# Designing an antibody Fv against a TusA family sulfurtransferase

The target is a sulfurtransferase TusA family protein from Bacillota: MSEFLDCVGYICPVPVVKAQIKYKKIGIGECVTVISDHSCTPQGLKDGFKKYNCEITVEEDDGIWEITIKKLG

The starting Fv, with its heavy (HC) and light (LC) chains each numbered sequentially: VH: QVQLVQSGAEVKKPGASVKVSCKASGYDINDFLTHWVRQAPGQGLEWMGEIIAKYGWTNYNEKFNTRVTMTRDTSTSTVYMELSSLRSEDTAVYYCVLEPYNSEDDIDTYWGQGTTVTVSS VL: DIQLTQSPSFLSASVGDRVTITCSASTSLYSVEWYQQKPGKAPKLLIYTTSRLLSGVPSRFSGSGSGTEFTLTISSLQPEDFATYYCHQDQSPPYTFGQGTKLEIK

Co-folded model of the target and the binder:
């Protein structure tokens, strides 16, 4: 099962805190998707998730970032 | 287990304010996302807002945004919720709810025992 | 605001019955949580991420659903299951609860 976080309007590092809560609730092969309108969020998530075995994919369109964090192990 | 102790019951008149405390003894509130949830007598649960103690970041339910303030004191591991301009419909049990984010093993949500606030003339 | 509507609001059942509580959301959700609240006590988390049981929750409890429709099932009702049950979303603020389902044991 996947999880979703609407983080539009949230300053860094708030999306990281919320994503960490959701990430521990998903299984291997599942994702947390984060939507943000702050350019610091993709790097904040990469930094905050360095200690996890996960894959982070970033897509951006017109100042909106969609970040997908997939649990690998 | 995380143990939360909330301040005692309050009786208030309309127009007054109340400040409810929630102490996480033996734990660092900087490791938690904290919510406040209330329940009027015989009614369901209503989310009031949240605070990330580490950063002082708050996000309030717009229903309460002009009347609610959430704060914290990290040195005593205590979070606070203050509700102003009280009305009779604010009569409720108020709960703090701590949600860990720095522990991969702890998925639970931890609820205080509740604080009864009665608003009557 | 995301509205959660539970059905039924009130349910009376016998020990050993299979009971199902439905939670309908006003918009598509990725997941819901289920809480149990006994009189005079704070709510207690039972199920997170739609179907995952919190440690210590009896296996007779299960959750399922997707989109706008979610269910909590108790496969064989026990006397200690008398409580009010709430579904909850924490995907988009304001976070919201269903109105609750009061389960009474005959």
């Amino acid at each position: 099962m996947s999880e979703f976080l609407d983080c539009v309007g949230y300053i860094c590092p708030v999306p990281v805190v919320k994503a960490q809560i959701k990430y521990k609730k998903i299984g291997i092969g599942e994702c947390v998707t984060v939507i943000s309108d702050h350019s610091c969020t993709p790097q904040g998530l990469k930094d905050g998730f360095k200690k996890y075995n996960c894959e982070i994919t970033v897509e951006e369109d017109d100042g909106i970032w969609e970040i997908t964090i997939k649990k690998l192990g | 287990q995380v143990q939360l102790v909330q301040s005692g019951a309050e009786v208030k008149k309309p127009g007054a304010s109340v400040k409810v405390s929630c102490k996480a003894s033996g734990y660092d509130i900087n490791d938690f996302l904290t919510h406040w949830v209330r329940q009027a007598p015989g009614q369901g649960l209503e989310w009031m807002g949240e605070i990330i103690a580490k950063y002082g970041w708050t996000n309030y339910n717009e229903k309460f945004n002009t009347r609610v303030t959430m704060t914290r004191d990290t040195s005593t591991s205590t979070v606070y919720m203050e509700l102003s301009s009280l009305r009779s419909e604010d009569t409720a049990v108020y709960y703090c709810v701590l949600e860990p984010y720095n522990s991969e093993d702890d998925i639970d949500t931890y609820w205080g025992q509740g604080t009864t606030v009665t608003v009557s003339s | 605001d995301i509205q959660l509507t539970q059905s039924p609001s009130f349910l009376s059942a016998s020990v050993g019955d299979r009971v199902t509580i439905t939670c309908s959301a006003s918009t598509s959700l990725y997941s819901v949580e289920w809480y149990q609240q006994k009189p005079g006590k704070a709510p207690k988390l039972l199920i997170y991420t739609t179907s995952r049981l919190l440690s210590g929750v009896p296996s007779r409890f299960s959750g399922s659903g997707s989109g706008t429709e979610f269910t909590l099932t108790i496969s064989s009702l026990q006397p200690e299951d008398f409580a009010t049950y709430y579904c909850h979303q924490d995907q988009s603020p304001p976070y919201t609860f269903g109105q609750g389902t009061k389960l009474e044991i005959k």

All structures and binding outcomes here are computed predictions, not measurements.

## Along the target's helix and first strand

What happens with HC Glu99→Met/HC Ile107→Ser/LC Tyr30→Phe? The glutamate touches target Ile21 and pairs with Lys25, the isoleucine lies against target Lys24 and Lys25, and the tyrosine covers target Glu3 and Phe4.

Predicted binding is essentially unchanged, so the start remains the incumbent, the design each step builds on. Methionine keeps target Ile21, phenylalanine keeps Phe4, and serine only grazes the lysines. The lost salt bridge appears dispensable.

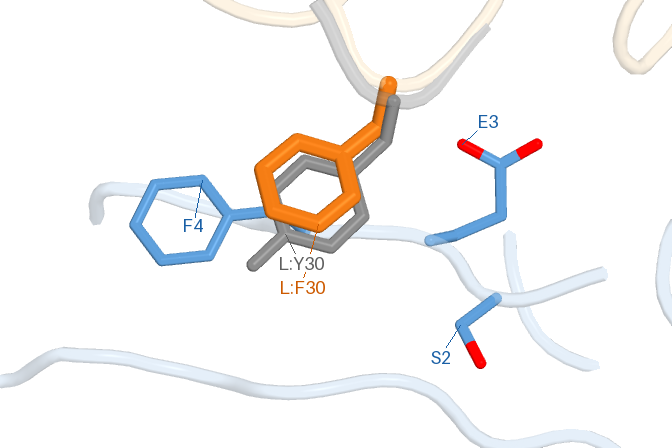
LC Tyr30→Phe, old side chain gray and new orange, with target Ser2, Glu3 and Phe4 in blue. The close-ups each come from a single predicted structure, whose polar contacts are dashed; the description keeps to bonds found in a majority of the models.

How does HC Leu33→Ser/HC Pro100→Glu/HC Ile107→Val fare, given that the leucine meets target Ile21, the proline hydrogen-bonds through backbone to target Lys24, and the isoleucine flanks the lysines?

The swaps are predicted to be harmless but are not kept. Serine and glutamate make only faint contact, while valine still reaches both lysines. New hydrogen bonds from neighboring HC residues to target Lys24 and Lys51 may compensate.

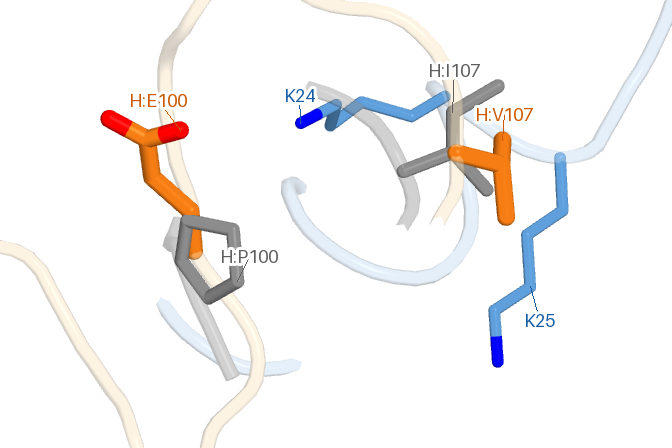
HC Ile107→Val/HC Pro100→Glu with target Lys24 and Lys25.

What about HC Ile52→Val/LC Ser31→Ile/LC Tyr95→Met? The original isoleucine rests on target Val14 and Val17, while serine and tyrosine hydrogen-bond to target Glu3 and Lys18, respectively.

This step is predicted to be tolerated, and the incumbent stays. Both hydrogen bonds disappear and the shorter valine hardly reaches. LC Ile31 touches target Met1 and Glu3, which, with new HC contacts to target Tyr10, may offset the losses.

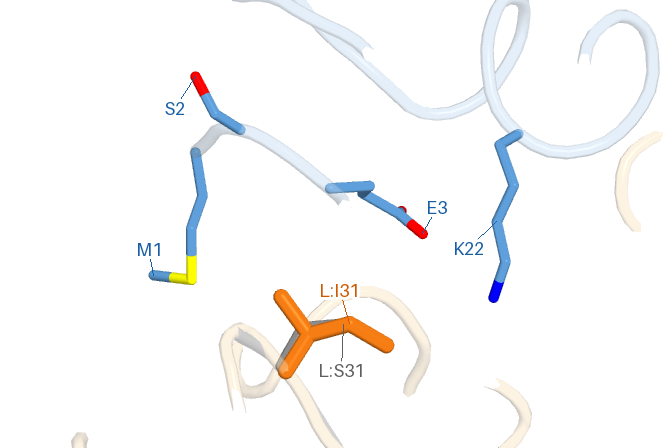
LC Ser31→Ile beside target Met1, Ser2, Glu3 and Lys22.

What does HC Leu33→Trp/HC Ile107→Tyr/LC Tyr30→Phe do at the positions facing target Ile21, the lysine pair, and Glu3 and Phe4?

It leaves predicted binding about unchanged and is set aside. Tryptophan meets target Val14, Val17 and Lys18, tyrosine keeps the lysines, and phenylalanine adds target Ser2. HC Ile52 and HC Trp57 lose target Val14 and Lys18, respectively, so the bulk seems mainly to redistribute contact.

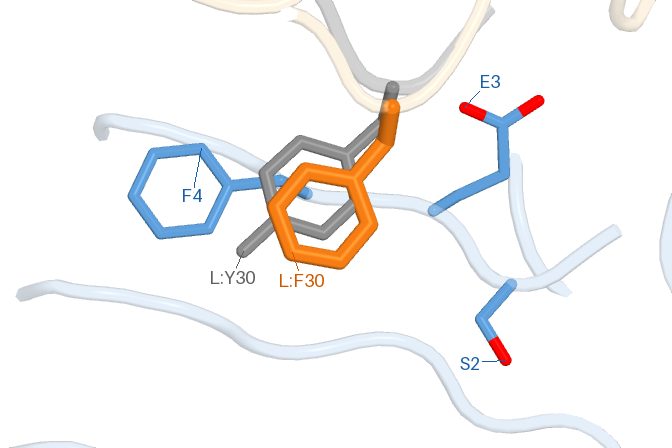
LC Tyr30→Phe beside target Ser2, Glu3 and Phe4.

And HC Asn102→Thr/LC Tyr30→Ala, where the asparagine brushes target Gln20 and the tyrosine covers Glu3 and Phe4?

This design is a better predicted binder and becomes the incumbent. Alanine retains both strand contacts, threonine has no lasting partner, and HC Glu104 gains a salt bridge to target Lys51. The ring is apparently unnecessary and the HC loop may sit better, but neither swap can be credited alone.

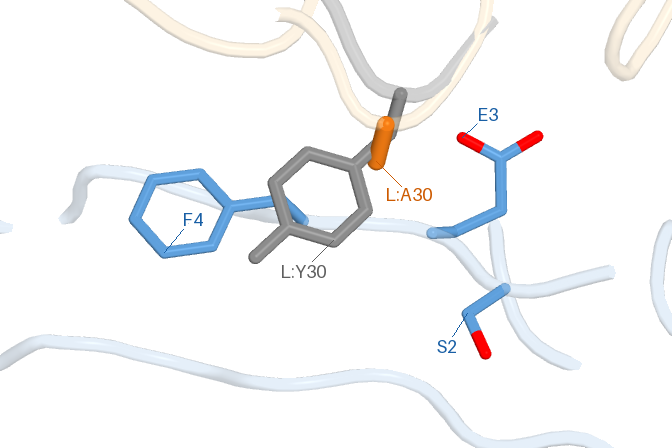
LC Tyr30→Ala beside target Ser2, Glu3 and Phe4.

## Around the target's charged residues

What follows from HC Glu50→Arg/HC Asp106→Glu/LC Ser31→Thr? The old residues supply a salt bridge to target Lys18, a backbone hydrogen bond to Lys24 and a hydrogen bond to Glu3.

Predicted binding is greatly reduced, and the swaps are dropped. HC Glu106 keeps the backbone bond, but arginine finds no partner, threonine scarcely reaches target Glu3, and HC Trp57 loses target Tyr10 and Lys18. A positive charge facing that lysine is a plausible cause, though it is not tested alone.

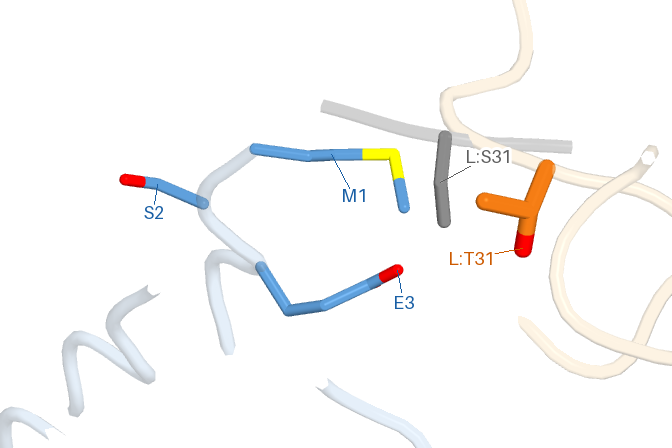
LC Ser31→Thr with target Met1, Ser2 and Glu3.

Does LC Val32→Ile/LC Arg52→Lys matter, when the valine has no stable target contact and the arginine pairs with target Glu30?

The pair is predicted to be harmless, leaving the incumbent in place. Isoleucine stays out of contact. Lysine preserves the salt bridge and bonds to the backbone of target Lys25 as LC Thr49 lets go of it, perhaps an even trade.

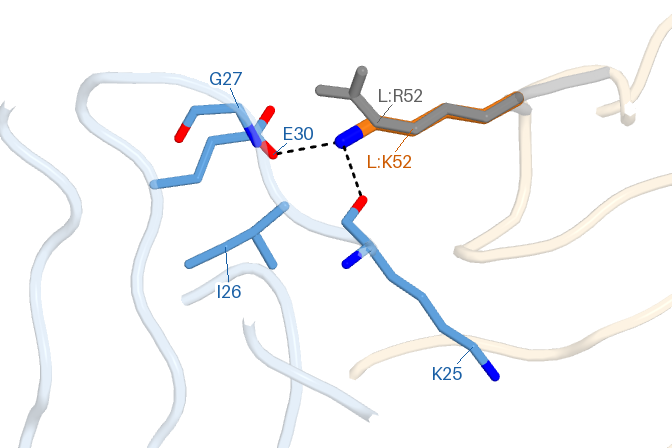
LC Arg52→Lys with target Lys25, Ile26, Gly27 and Glu30.

What of HC Glu99→Leu/HC Ile107→Thr, which replaces the acid at target Ile21 and Lys25 and the isoleucine along the lysines?

Predicted binding is about unchanged, and neither swap is retained. Leucine still touches target Ile21, and threonine both lysines. As with methionine earlier, nonpolar contact seems sufficient at HC position 99.

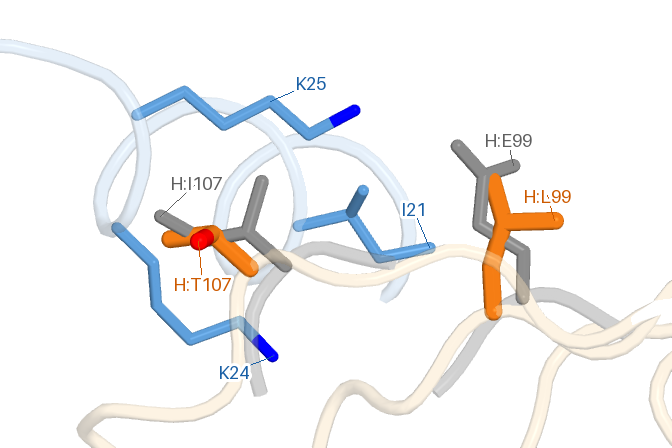
HC Ile107→Thr/HC Glu99→Leu with target Ile21, Lys24 and Lys25.

How does the interface respond to HC Glu104→Asp/LC Ser51→Thr/LC Arg52→Pro? The glutamate engages target Lys51 and Tyr52, the serine touches target Met1, and the arginine pairs with target Glu30.

The swaps are predicted to be tolerated but go no further. The shorter aspartate gives up its predecessor's salt bridge and hydrogen-bonds to target Tyr52, while both LC positions lose contact. These salt bridges may contribute little, as is common for charges exposed to water.

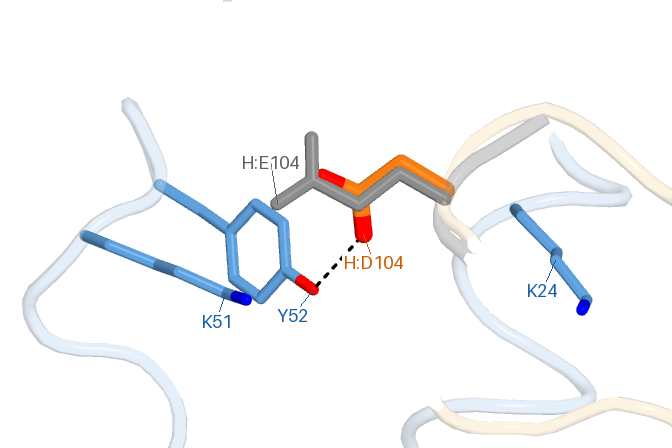
HC Glu104→Asp with target Lys24, Lys51 and Tyr52.

What comes of HC Pro100→Asp/HC Tyr101→Leu/LC Tyr95→Trp? The proline has a backbone bond to target Lys24, the HC tyrosine covers target Val17 and Ile21, and the LC tyrosine bonds to target Lys18.

With predicted binding about unchanged, the incumbent stands. Aspartate adds a salt bridge to target Lys24, leucine covers the same nonpolar patch, and tryptophan makes no stable contact. LC Glu33 leaves target Lys25 and approaches the like-charged target Glu3, possibly cancelling any gain.

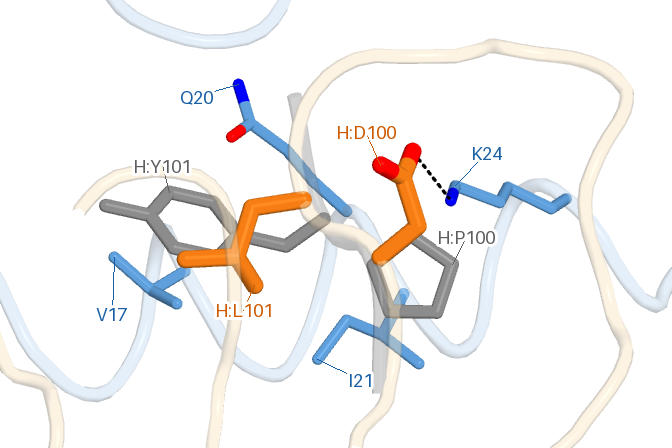
HC Tyr101→Leu/HC Pro100→Asp with target Val17, Gln20, Ile21 and Lys24.

And HC Thr109→Asn/LC Arg52→Lys/LC Pro93→Ala? The threonine has no steady partner on the target, the arginine pairs with target Glu30, and the proline skims target Asp6 and Tyr10.

Predicted binding is improved, and all three swaps enter the incumbent. Lysine again engages target Glu30 and the Lys25 backbone, asparagine stays out of contact, and alanine skims target Tyr10. The same lysine brought no gain alongside LC Ile32, so the contacts do not explain this result.

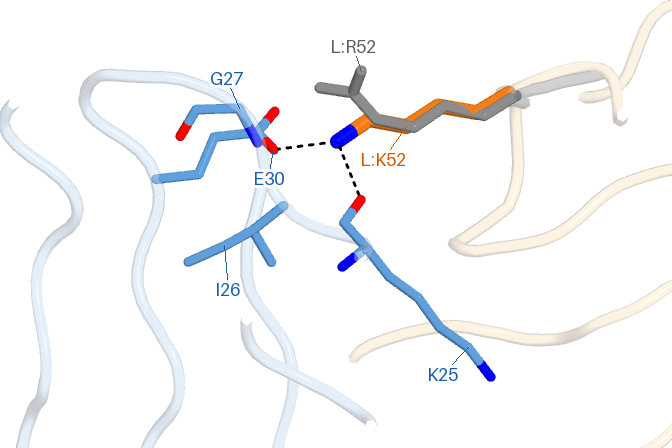
LC Arg52→Lys beside target Lys25, Ile26, Gly27 and Glu30.

## The nonpolar patch and the strand edge

What does HC Tyr101→Gln/LC Glu33→Gln/LC Thr50→Met bring? The tyrosine lies over target Val17 and Ile21, the glutamate pairs with target Lys25, and the threonine lacks a lasting contact.

It is predicted to be harmless and is not adopted. HC Gln101 keeps the nonpolar contacts and bonds to target Gln20, while methionine reaches target Met1. These additions may balance the lost salt bridge.

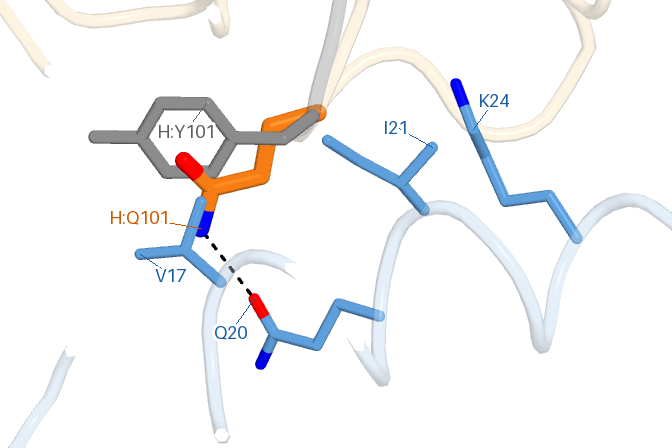
HC Tyr101→Gln with target Val17, Gln20, Ile21 and Lys24.

How about HC Tyr55→Arg/HC Tyr101→Thr/HC Ile107→Thr, whose old residues meet target Pro13, Val17 and Ile21, and the lysine pair?

The result is a poorer predicted binder, so the incumbent remains. Arginine loses target Pro13, HC Thr101 keeps its patch, and HC Thr107 holds only target Lys25. Since HC Thr107 was tolerated earlier, suspicion falls mainly on losing the aromatic ring against proline, although HC Thr101 may contribute.

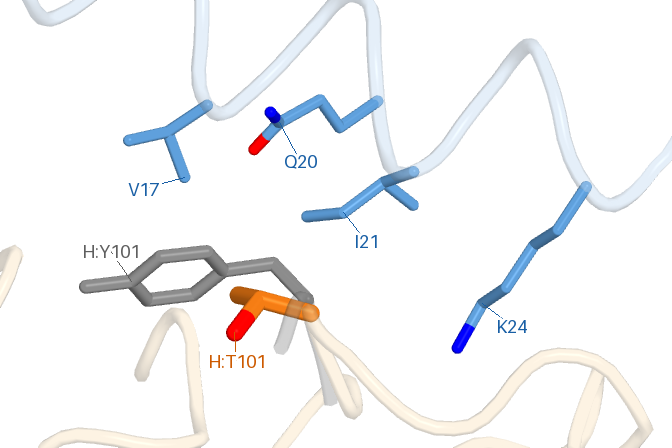
HC Tyr101→Thr with target Val17, Gln20, Ile21 and Lys24.

What happens with HC Tyr55→Lys/LC Gln91→Tyr? The HC tyrosine rests on target Pro13, and the glutamine touches target Phe4 and bonds backbone to backbone with Asp6.

This step is computed to be strongly unfavorable and is discarded. LC Tyr91 keeps those contacts and adds target Leu5, but lysine loses target Pro13. The arginine result also points to HC position 55, though the bulkier LC residue could share the blame.

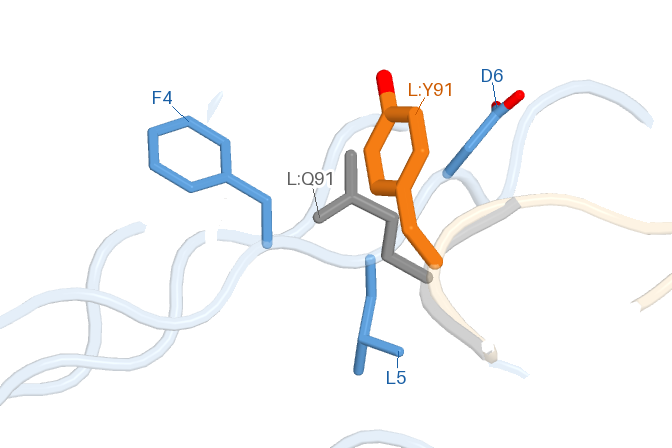
LC Gln91→Tyr with target Phe4, Leu5 and Asp6.

What does LC Ala30→Ser/LC Ala93→Ile/LC Tyr95→Phe do? The first alanine touches target Glu3 and Phe4, the second brushes target Tyr10, and the tyrosine bonds to target Lys18.

It is predicted to be very damaging and is rejected. Serine bonds to the target Phe4 backbone and isoleucine settles against Tyr10, but phenylalanine cannot keep the Lys18 bond. That loss was tolerated with methionine and tryptophan, so other broken hydrogen bonds may matter more: HC Asn59 to target Tyr10, LC Thr49 to target Glu3, and LC Ser92 to target Asp6.

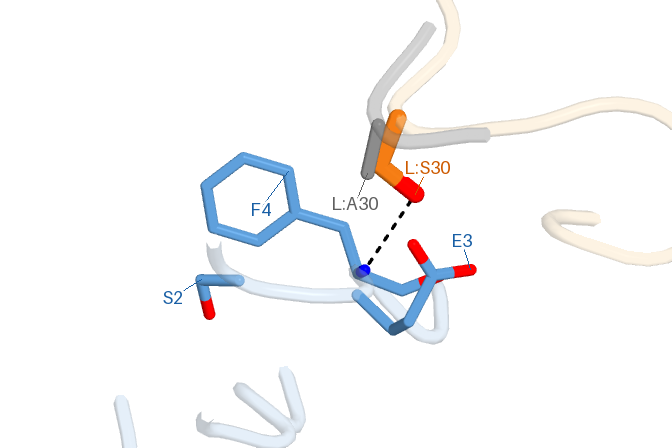
LC Ala30→Ser with target Ser2, Glu3 and Phe4.

## The whole interface

The best design carries HC Asn102→Thr/HC Thr109→Asn/LC Tyr30→Ala/LC Arg52→Lys/LC Pro93→Ala and is a far better predicted binder than the start: VH: QVQLVQSGAEVKKPGASVKVSCKASGYDINDFLTHWVRQAPGQGLEWMGEIIAKYGWTNYNEKFNTRVTMTRDTSTSTVYMELSSLRSEDTAVYYCVLEPYTSEDDIDNYWGQGTTVTVSS VL: DIQLTQSPSFLSASVGDRVTITCSASTSLASVEWYQQKPGKAPKLLIYTTSKLLSGVPSRFSGSGSGTEFTLTISSLQPEDFATYYCHQDQSAPYTFGQGTKLEIK

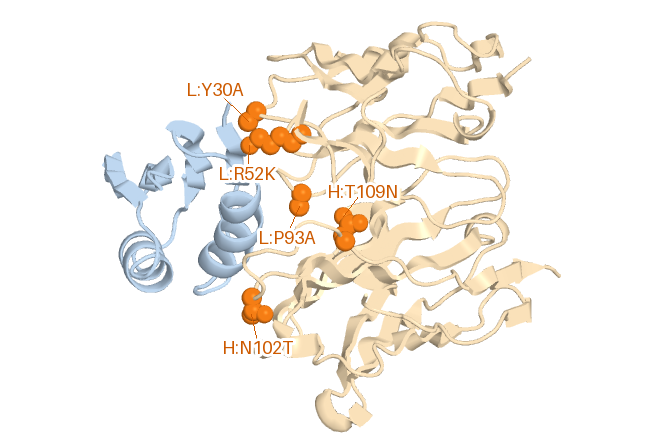
The final complex, target pale blue and binder pale orange, with side chains that differ from the start as orange spheres.

What does this target want from a binder?

The predictions favor nonpolar cover from target Tyr10 to Ile21: aromatic HC Tyr55 and HC Trp57, supported by HC Leu33, HC Ile52 and HC position 101, where tyrosine, leucine or glutamine serves. They also favor acidic HC Glu50 opposite target Lys18, with hydrogen bonds from HC Asn59, LC Thr49 and LC Ser92 intact. Small alanines at LC positions 30 and 93 and lysine at LC position 52 belong to the favored combinations, though none is tested alone. HC positions 99 and 107 accept varied side chains.

The modelled results argue against positive charges at HC positions 50 and 55, and against adding local contacts at the expense of the surrounding hydrogen bonds.